# Mutational analysis of a minibinder against a UPF0102 protein

The target is UPF0102 protein SAMN06296427_10388 from Flavobacteriia.

Target sequence: MASHNDFGKEAEVFAAQYLVKNNYKILDKNYRFGKAEIDIIAIDESKNELVIVEVKSLFSDNLKNPEESVNKAKRKLLIKAADEYITSNSILLETRFDIISLVIQHSEWKINHIRNAFMAYE

Starting binder sequence: MSAIERLLRRTSIPLPEVMLEAIETGEGFERRRSRRDDGAEVDTYVFSEDALAALVARAAARR

Here is the predicted structure of the unmutated complex.
Amino acid sequence: MASHNDFGKEAEVFAAQYLVKNNYKILDKNYRFGKAEIDIIAIDESKNELVIVEVKSLFSDNLKNPEESVNKAKRKLLIKAADEYITSNSILLETRFDIISLVIQHSEWKINHIRNAFMAYE
Amino acid sequence: MSAIERLLRRTSIPLPEVMLEAIETGEGFERRRSRRDDGAEVDTYVFSEDALAALVARAAARR
């Protein structure tokens, strides 16, 4: 059974499809720069913003609270990668950093979309 | 293994598809909106095991 190994893929598939259904345009997935990997880069066409999306998933039989933040070291890496993408593609839009999490715990599933989860200047 | 995991194994229906359809139709979940103290907007969709089973069963019946 390919149980837990496939859940991360389902979370990324869900996040991309969720964004498209909510008037986002996907520009790239799994973009790499140095040590950083950005899970999804998209345009929020409703607000005309570039959105850097971190996708998180937790598949647990235990009651746990998933991490719904990005630590400071990772923020710096994501900001640098976003800057490289913006410069390389001549993007003029304002940039936003979001988290989408898909949590499956014992008796329920949760989907969280956290807009502006952190700011580039922190 | 949870009941949701057992259900996923027994069906051929992609769970992301079902959850996305549910969000579009407004059924099978509780939606919560909040704002963190730092200004971040949080949209939460909570699905129970019973709600997910019902959604999967309904999708299977349409196929």

Binding has not been measured; all structures and effects described here are computational predictions.

## Candidate 1

The starting binder receives three mutations: leucine 15 to tyrosine, arginine 36 to valine and tyrosine 45 to glutamine. Originally, Leu15 touches target Trp109, Arg36 hydrogen-bonds to the target backbone at Glu68 and Ala117, and Tyr45 lies against target Tyr18 and Ile111.

Computed binding goes down sharply, so the starting design remains the parent. Tyr15 adds contact with target Phe7, but Val36 has no stable partner, Gln45 loses the packing against Ile111, and the binder shifts. The individual effects cannot be separated.

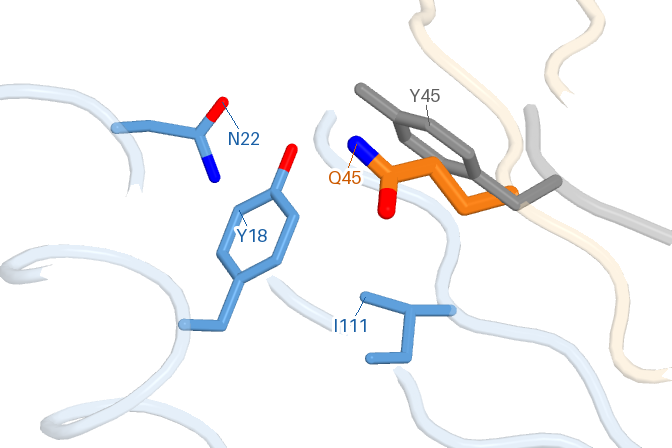
Tyrosine 45 (gray) to glutamine (orange), with target Tyr18, Asn22 and Ile111 in blue. Dashes in these pictures mark polar contacts in a single prediction; the description keeps to bonds found in a majority of the models.

## Candidate 2

The binder's second strand takes glutamate 41 to glycine and tyrosine 45 to arginine. Glu41 pairs with the backbone of target Arg115, and Tyr45 with that of target Ile111.

The pair is predicted to weaken binding and is dropped. Both backbone bonds persist, but Arg45 trades packing on target Tyr18 and Ile111 for a hydrogen bond to Tyr18. Lost aromatic packing or glycine's flexibility could be responsible.

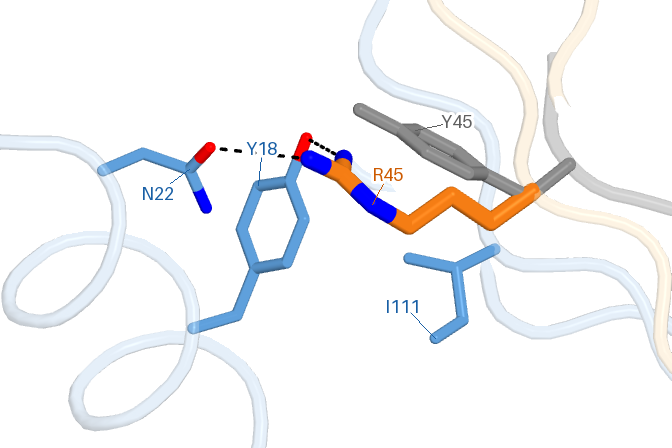
Tyrosine 45 to arginine, beside target Tyr18, Asn22 and Ile111.

## Candidate 3

This candidate combines methionine 19 to phenylalanine, valine 46 to isoleucine and glutamate 49 to aspartate. Met19, in the binder's second helix, contacts target Leu102, Trp109 and Ile111. Val46 touches target Glu108 and Lys110, and Glu49 forms a backbone hydrogen bond with target Ser107.

Computed binding goes up, making this the new parent. Phe19 additionally reaches target Phe14, Ile46 keeps the same neighbours, and Asp49 adds packing on Ser107 and a hydrogen bond to Trp109. Fuller hydrophobic packing and the new polar contact may both contribute.

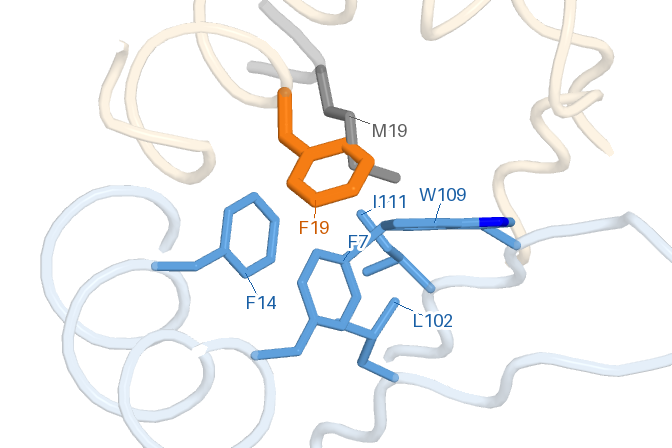
Methionine 19 to phenylalanine, among target Phe7, Phe14, Leu102, Trp109 and Ile111.

## Candidate 4

Isoleucine 46 to threonine alters a binder strand residue resting on target Glu108 and Lys110.

Predicted binding is essentially unchanged, and the parent is retained. Thr46 touches the same residues, suggesting that this site between charged side chains accepts either a polar or a nonpolar β-branched residue.

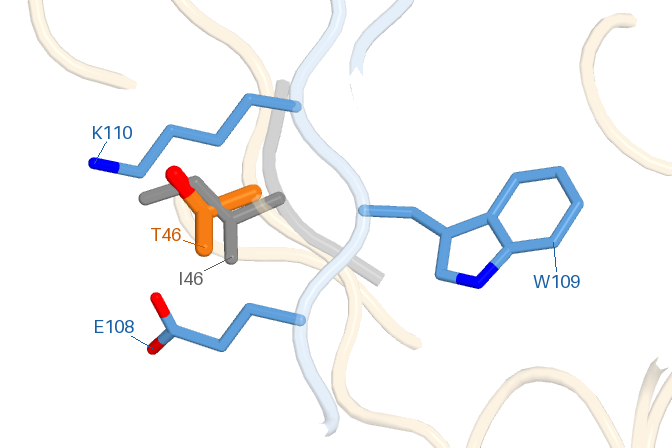
Isoleucine 46 to threonine, with target Glu108, Trp109 and Lys110.

## Candidate 5

Alanine 40 to arginine and valine 42 to histidine both fall in the binder's second strand. Ala40 only grazes target Ile114 through Ala117, while Val42 sits against Ile114.

Computed binding stays about level, and neither mutation is kept. Arg40 forms a salt bridge with target Glu67 and contacts Ile114 and Ala117, while His42 still meets Ile114. Binder Arg36 loses its hydrogen bond to Ala117, perhaps offsetting the gains.

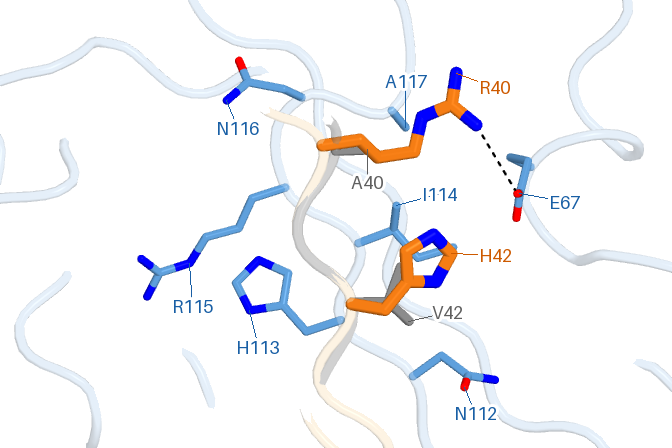
Alanine 40 to arginine and valine 42 to histidine, near target Glu67, Ile114 and Ala117.

## Candidate 6

Phenylalanine 19 to tryptophan is paired with tyrosine 45 to serine. In the parent, Phe19 contacts target Phe14, Leu102, Trp109 and Ile111, and Tyr45 covers target Tyr18 and Ile111.

These mutations are predicted to weaken binding greatly and are discarded. Trp19 keeps the old contacts and adds target Lys110, whereas Ser45 retains only its backbone bond. Binder Leu20 also leaves Phe14 and Tyr18. Crowding by tryptophan and a gap left by serine are both plausible causes.

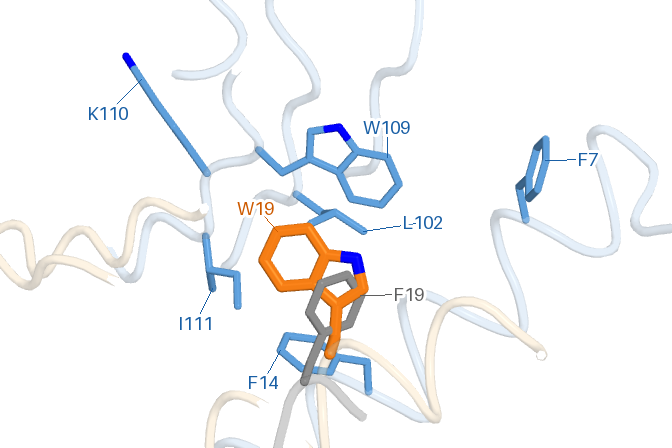
Phenylalanine 19 to tryptophan, among target Phe14, Leu102, Trp109, Lys110 and Ile111.

## Candidate 7

The mutations are glutamate 24 to lysine and leucine 52 to alanine, in the binder's second and third helices. Glu24 forms a salt bridge with target Lys21, and Leu52 leans on target Trp109.

Computed binding goes down, and the parent stands. Lys24 scarcely reaches Lys21, while Ala52 still touches Trp109. Losing the charge pair probably carries a cost, although alanine's smaller surface may also matter.

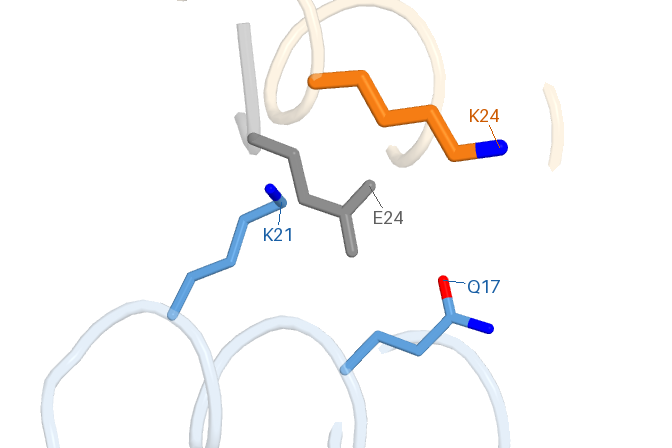
Glutamate 24 to lysine near target Gln17 and Lys21, with the parent superimposed on the new pose.

## Candidate 8

Glutamate 5 to arginine accompanies glutamate 24 to aspartate. Glu5, in the binder's first helix, has no consistent target contact in the parent, while Glu24 pairs with target Lys21.

The combination is predicted to strengthen binding, and both mutations are carried forward. Arg5 forms a salt bridge with target Asp6, Asp24 preserves the bridge to Lys21, and binder Tyr45 gains a hydrogen bond to target Tyr18. The added charge pair may explain the gain, but neither mutation is tested alone.

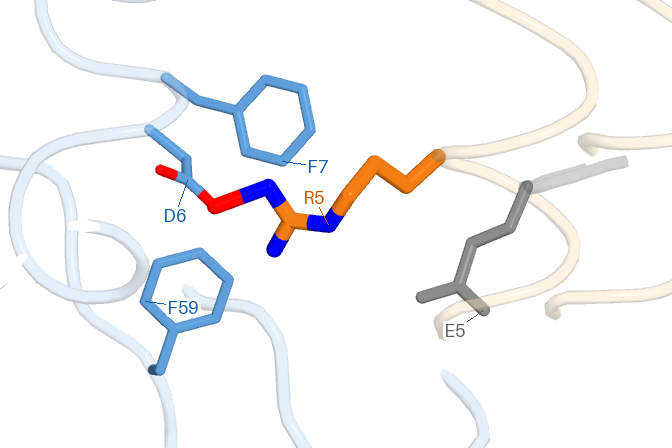
Glutamate 5 to arginine, with target Asp6, Phe7 and Phe59.

## Candidate 9

Leucine 52 to glutamine replaces a nonpolar binder side chain lying against target Trp109.

The result is a steep drop in computed binding, so leucine stays. Gln52 touches and hydrogen-bonds to Trp109, but binder Ile46 loses target Glu108 and Lys110, and binder Asp49 loses its backbone bond to target Ser107. An amide, which is costly to bury, appears to unsettle this part of the interface.

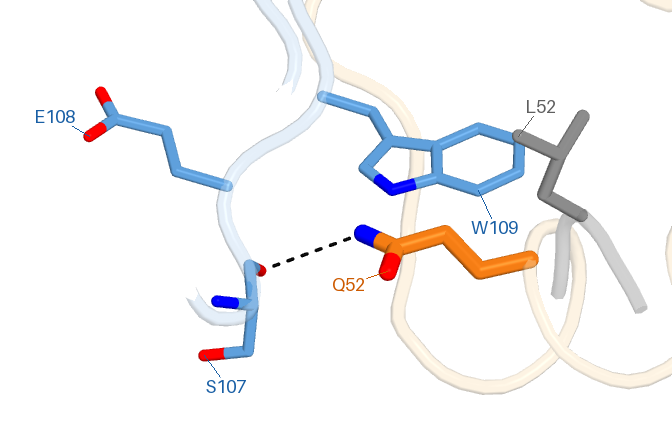
Leucine 52 to glutamine, beside target Ser107, Glu108 and Trp109.

## Candidate 10

Leucine 20 to phenylalanine changes a residue of the binder's second helix that nestles among target Phe14, Gln17, Tyr18 and Lys21.

Binding is predicted to weaken markedly, and the mutation is set aside. Phe20 has the same neighbours, but binder Tyr45 loses its hydrogen bond to Tyr18. The contacts hardly account for so large an effect; the rigid ring may fit the target helix less well than leucine.

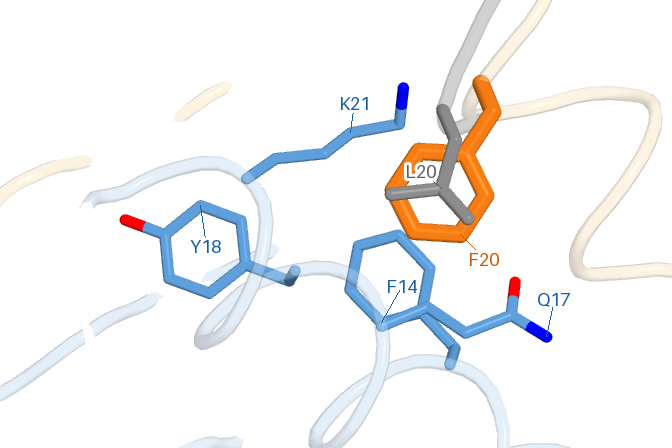
Leucine 20 to phenylalanine, against target Phe14, Gln17, Tyr18 and Lys21.

## Candidate 11

Proline 16 to arginine lies early in the same binder helix, where Pro16 touches target Glu10, Val13 and Phe14.

Computed binding goes down, leaving the parent in place. Arg16 forms a salt bridge with Glu10 and still contacts Val13 and Phe14, while the hydrogen bond from binder Tyr45 to target Tyr18 disappears. Proline's compact ring may suit this surface better than a long, flexible side chain.

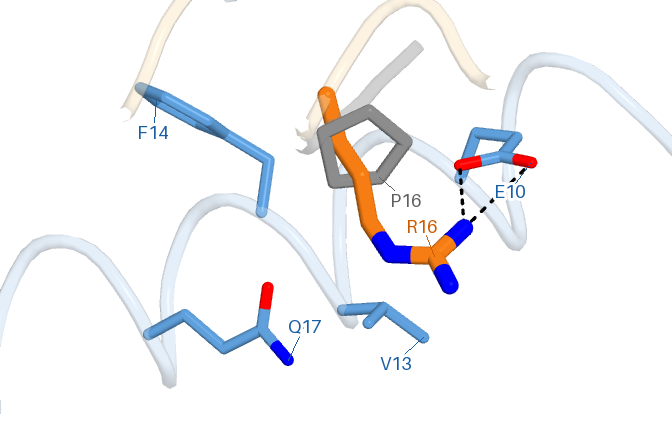
Proline 16 to arginine, with target Glu10, Val13, Phe14 and Gln17.

## Candidate 12

Isoleucine 23 to serine affects a residue farther along that helix, in contact with target Phe14.

This mutation is predicted to weaken binding substantially and is not retained. Ser23 merely brushes target Lys21, and binder Leu20 also loses Phe14. Isoleucine probably helps hold together a hydrophobic cluster that a small polar residue cannot support.

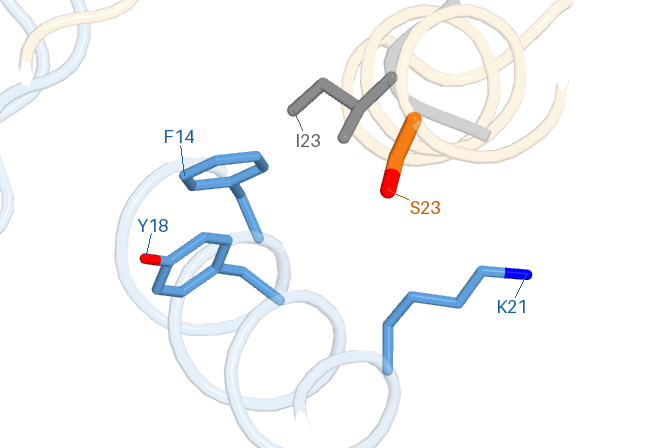
Isoleucine 23 to serine, near target Phe14, Tyr18 and Lys21.

## Candidate 13

Isoleucine 4 to valine shortens a side chain in the binder's first helix that rests on target Trp109.

Computed binding goes up, and this candidate becomes the parent. Val4 still touches Trp109 and no other contact changes, so the contacts leave the gain unexplained. The smaller side chain may sit more comfortably against the ring.

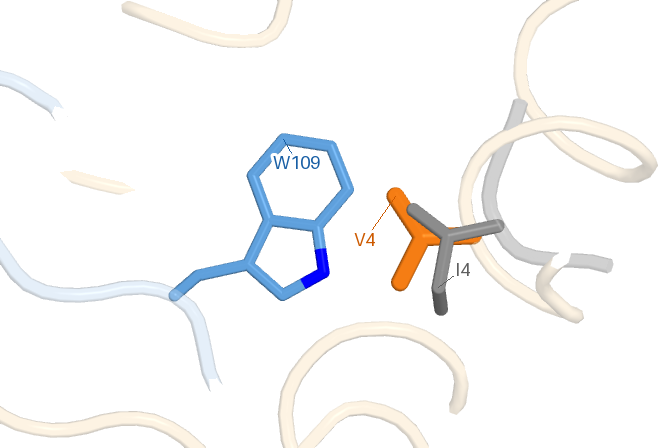
Isoleucine 4 to valine, beside target Trp109.

## Candidate 14

Valine 4 to leucine lengthens the same side chain next to target Trp109 and moves its branch point outward.

A large fall in computed binding follows, and valine is kept. Leu4 still meets Trp109, but binder Leu15 loses target Phe7 and binder Tyr45 loses its hydrogen bond to target Tyr18. Since valine, isoleucine and leucine are all hydrophobic, size and branching probably decide the preference.

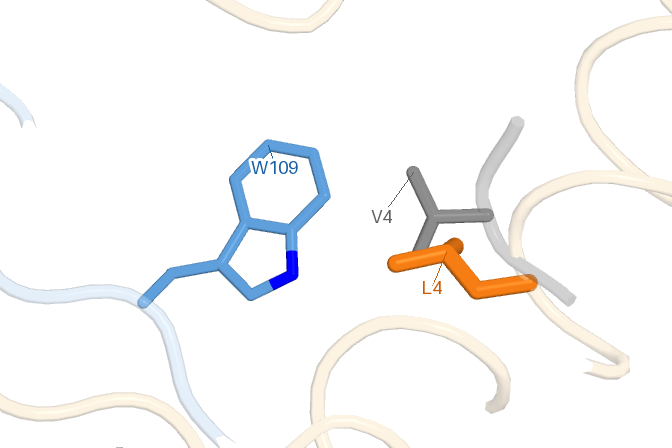
Valine 4 to leucine, beside target Trp109.

## Candidate 15

This candidate carries aspartate 38 to histidine, glutamate 41 to lysine and tyrosine 45 to alanine. Asp38, in a binder loop, skims target Ala117. Glu41 pairs with the backbone of target Arg115, and Tyr45 engages target Tyr18 and Ile111.

Together they are predicted to weaken binding severely, and none is kept. His38 has no lasting contact, Lys41 brings positive charge close to Arg115, and Ala45 loses the ring's interactions. The backbone bonds at positions 41 and 45 survive, pointing to charge repulsion, lost packing or both.

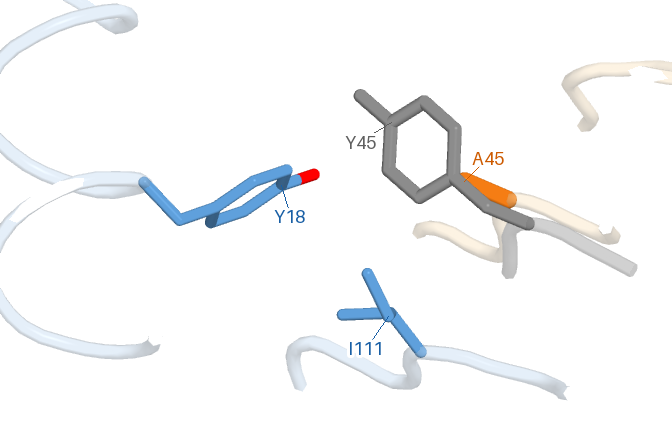
Tyrosine 45 to alanine, with target Tyr18 and Ile111.

## Candidate 16

Leucine 15 to arginine is combined with leucine 52 to isoleucine. Both binder leucines touch target Trp109, and Leu15 also meets target Phe7.

Computed binding goes down steeply, and the parent is retained. Arg15 finds no stable partner, Ile52 stays on Trp109, and binder Val4 loses that contact. A charged residue probably suits this aromatic patch poorly, though altered branching at position 52 may contribute.

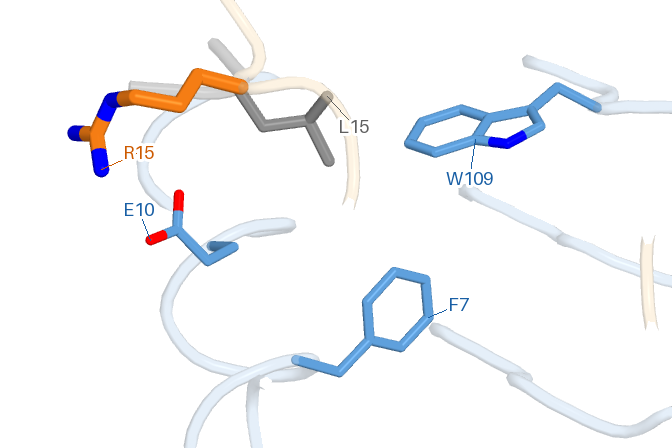
Leucine 15 to arginine, near target Phe7, Glu10 and Trp109.

## Final design and target preferences

Candidate 13 is the best design overall and is predicted to bind much more strongly than the starting binder. It carries Val4, Arg5, Phe19, Asp24, Ile46 and Asp49, accumulated through candidates 3, 8 and 13.

Final binder sequence: MSAVRRLLRRTSIPLPEVFLEAIDTGEGFERRRSRRDDGAEVDTYIFSDDALAALVARAAARR

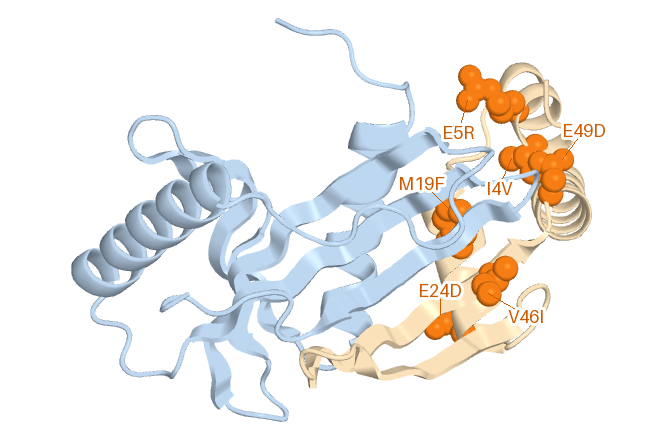
The final complex, with the target pale blue, the binder pale orange and side chains that differ from the start as orange spheres.

The predictions favor closely fitted hydrophobic side chains around the target's aromatic residues. Binder Val4, Leu15 and Leu52 surround target Trp109, while binder Pro16, Phe19, Leu20 and Ile23 cover target Phe14 and its neighbours. The binder's second strand pairs with the target backbone at Trp109, Ile111, His113 and Arg115. On that strand, positions 40, 42 and 46 tolerate the substitutions tried. Tyrosine appears preferred at 45, although it is only ever replaced alongside other mutations.

The favored designs also have a positive residue at binder position 5 facing target Asp6, an acidic one at 24 facing target Lys21, and aspartate at 49 hydrogen-bonding to target Trp109. The predictions argue against leucine at binder position 4, phenylalanine at 20, arginine at 16, and polar residues at 23 or 52. Less directly, they disfavor positive charge at 15, 24 or 41. A new hydrogen bond or salt bridge is not expected to make up for disturbing a well-fitted nonpolar contact.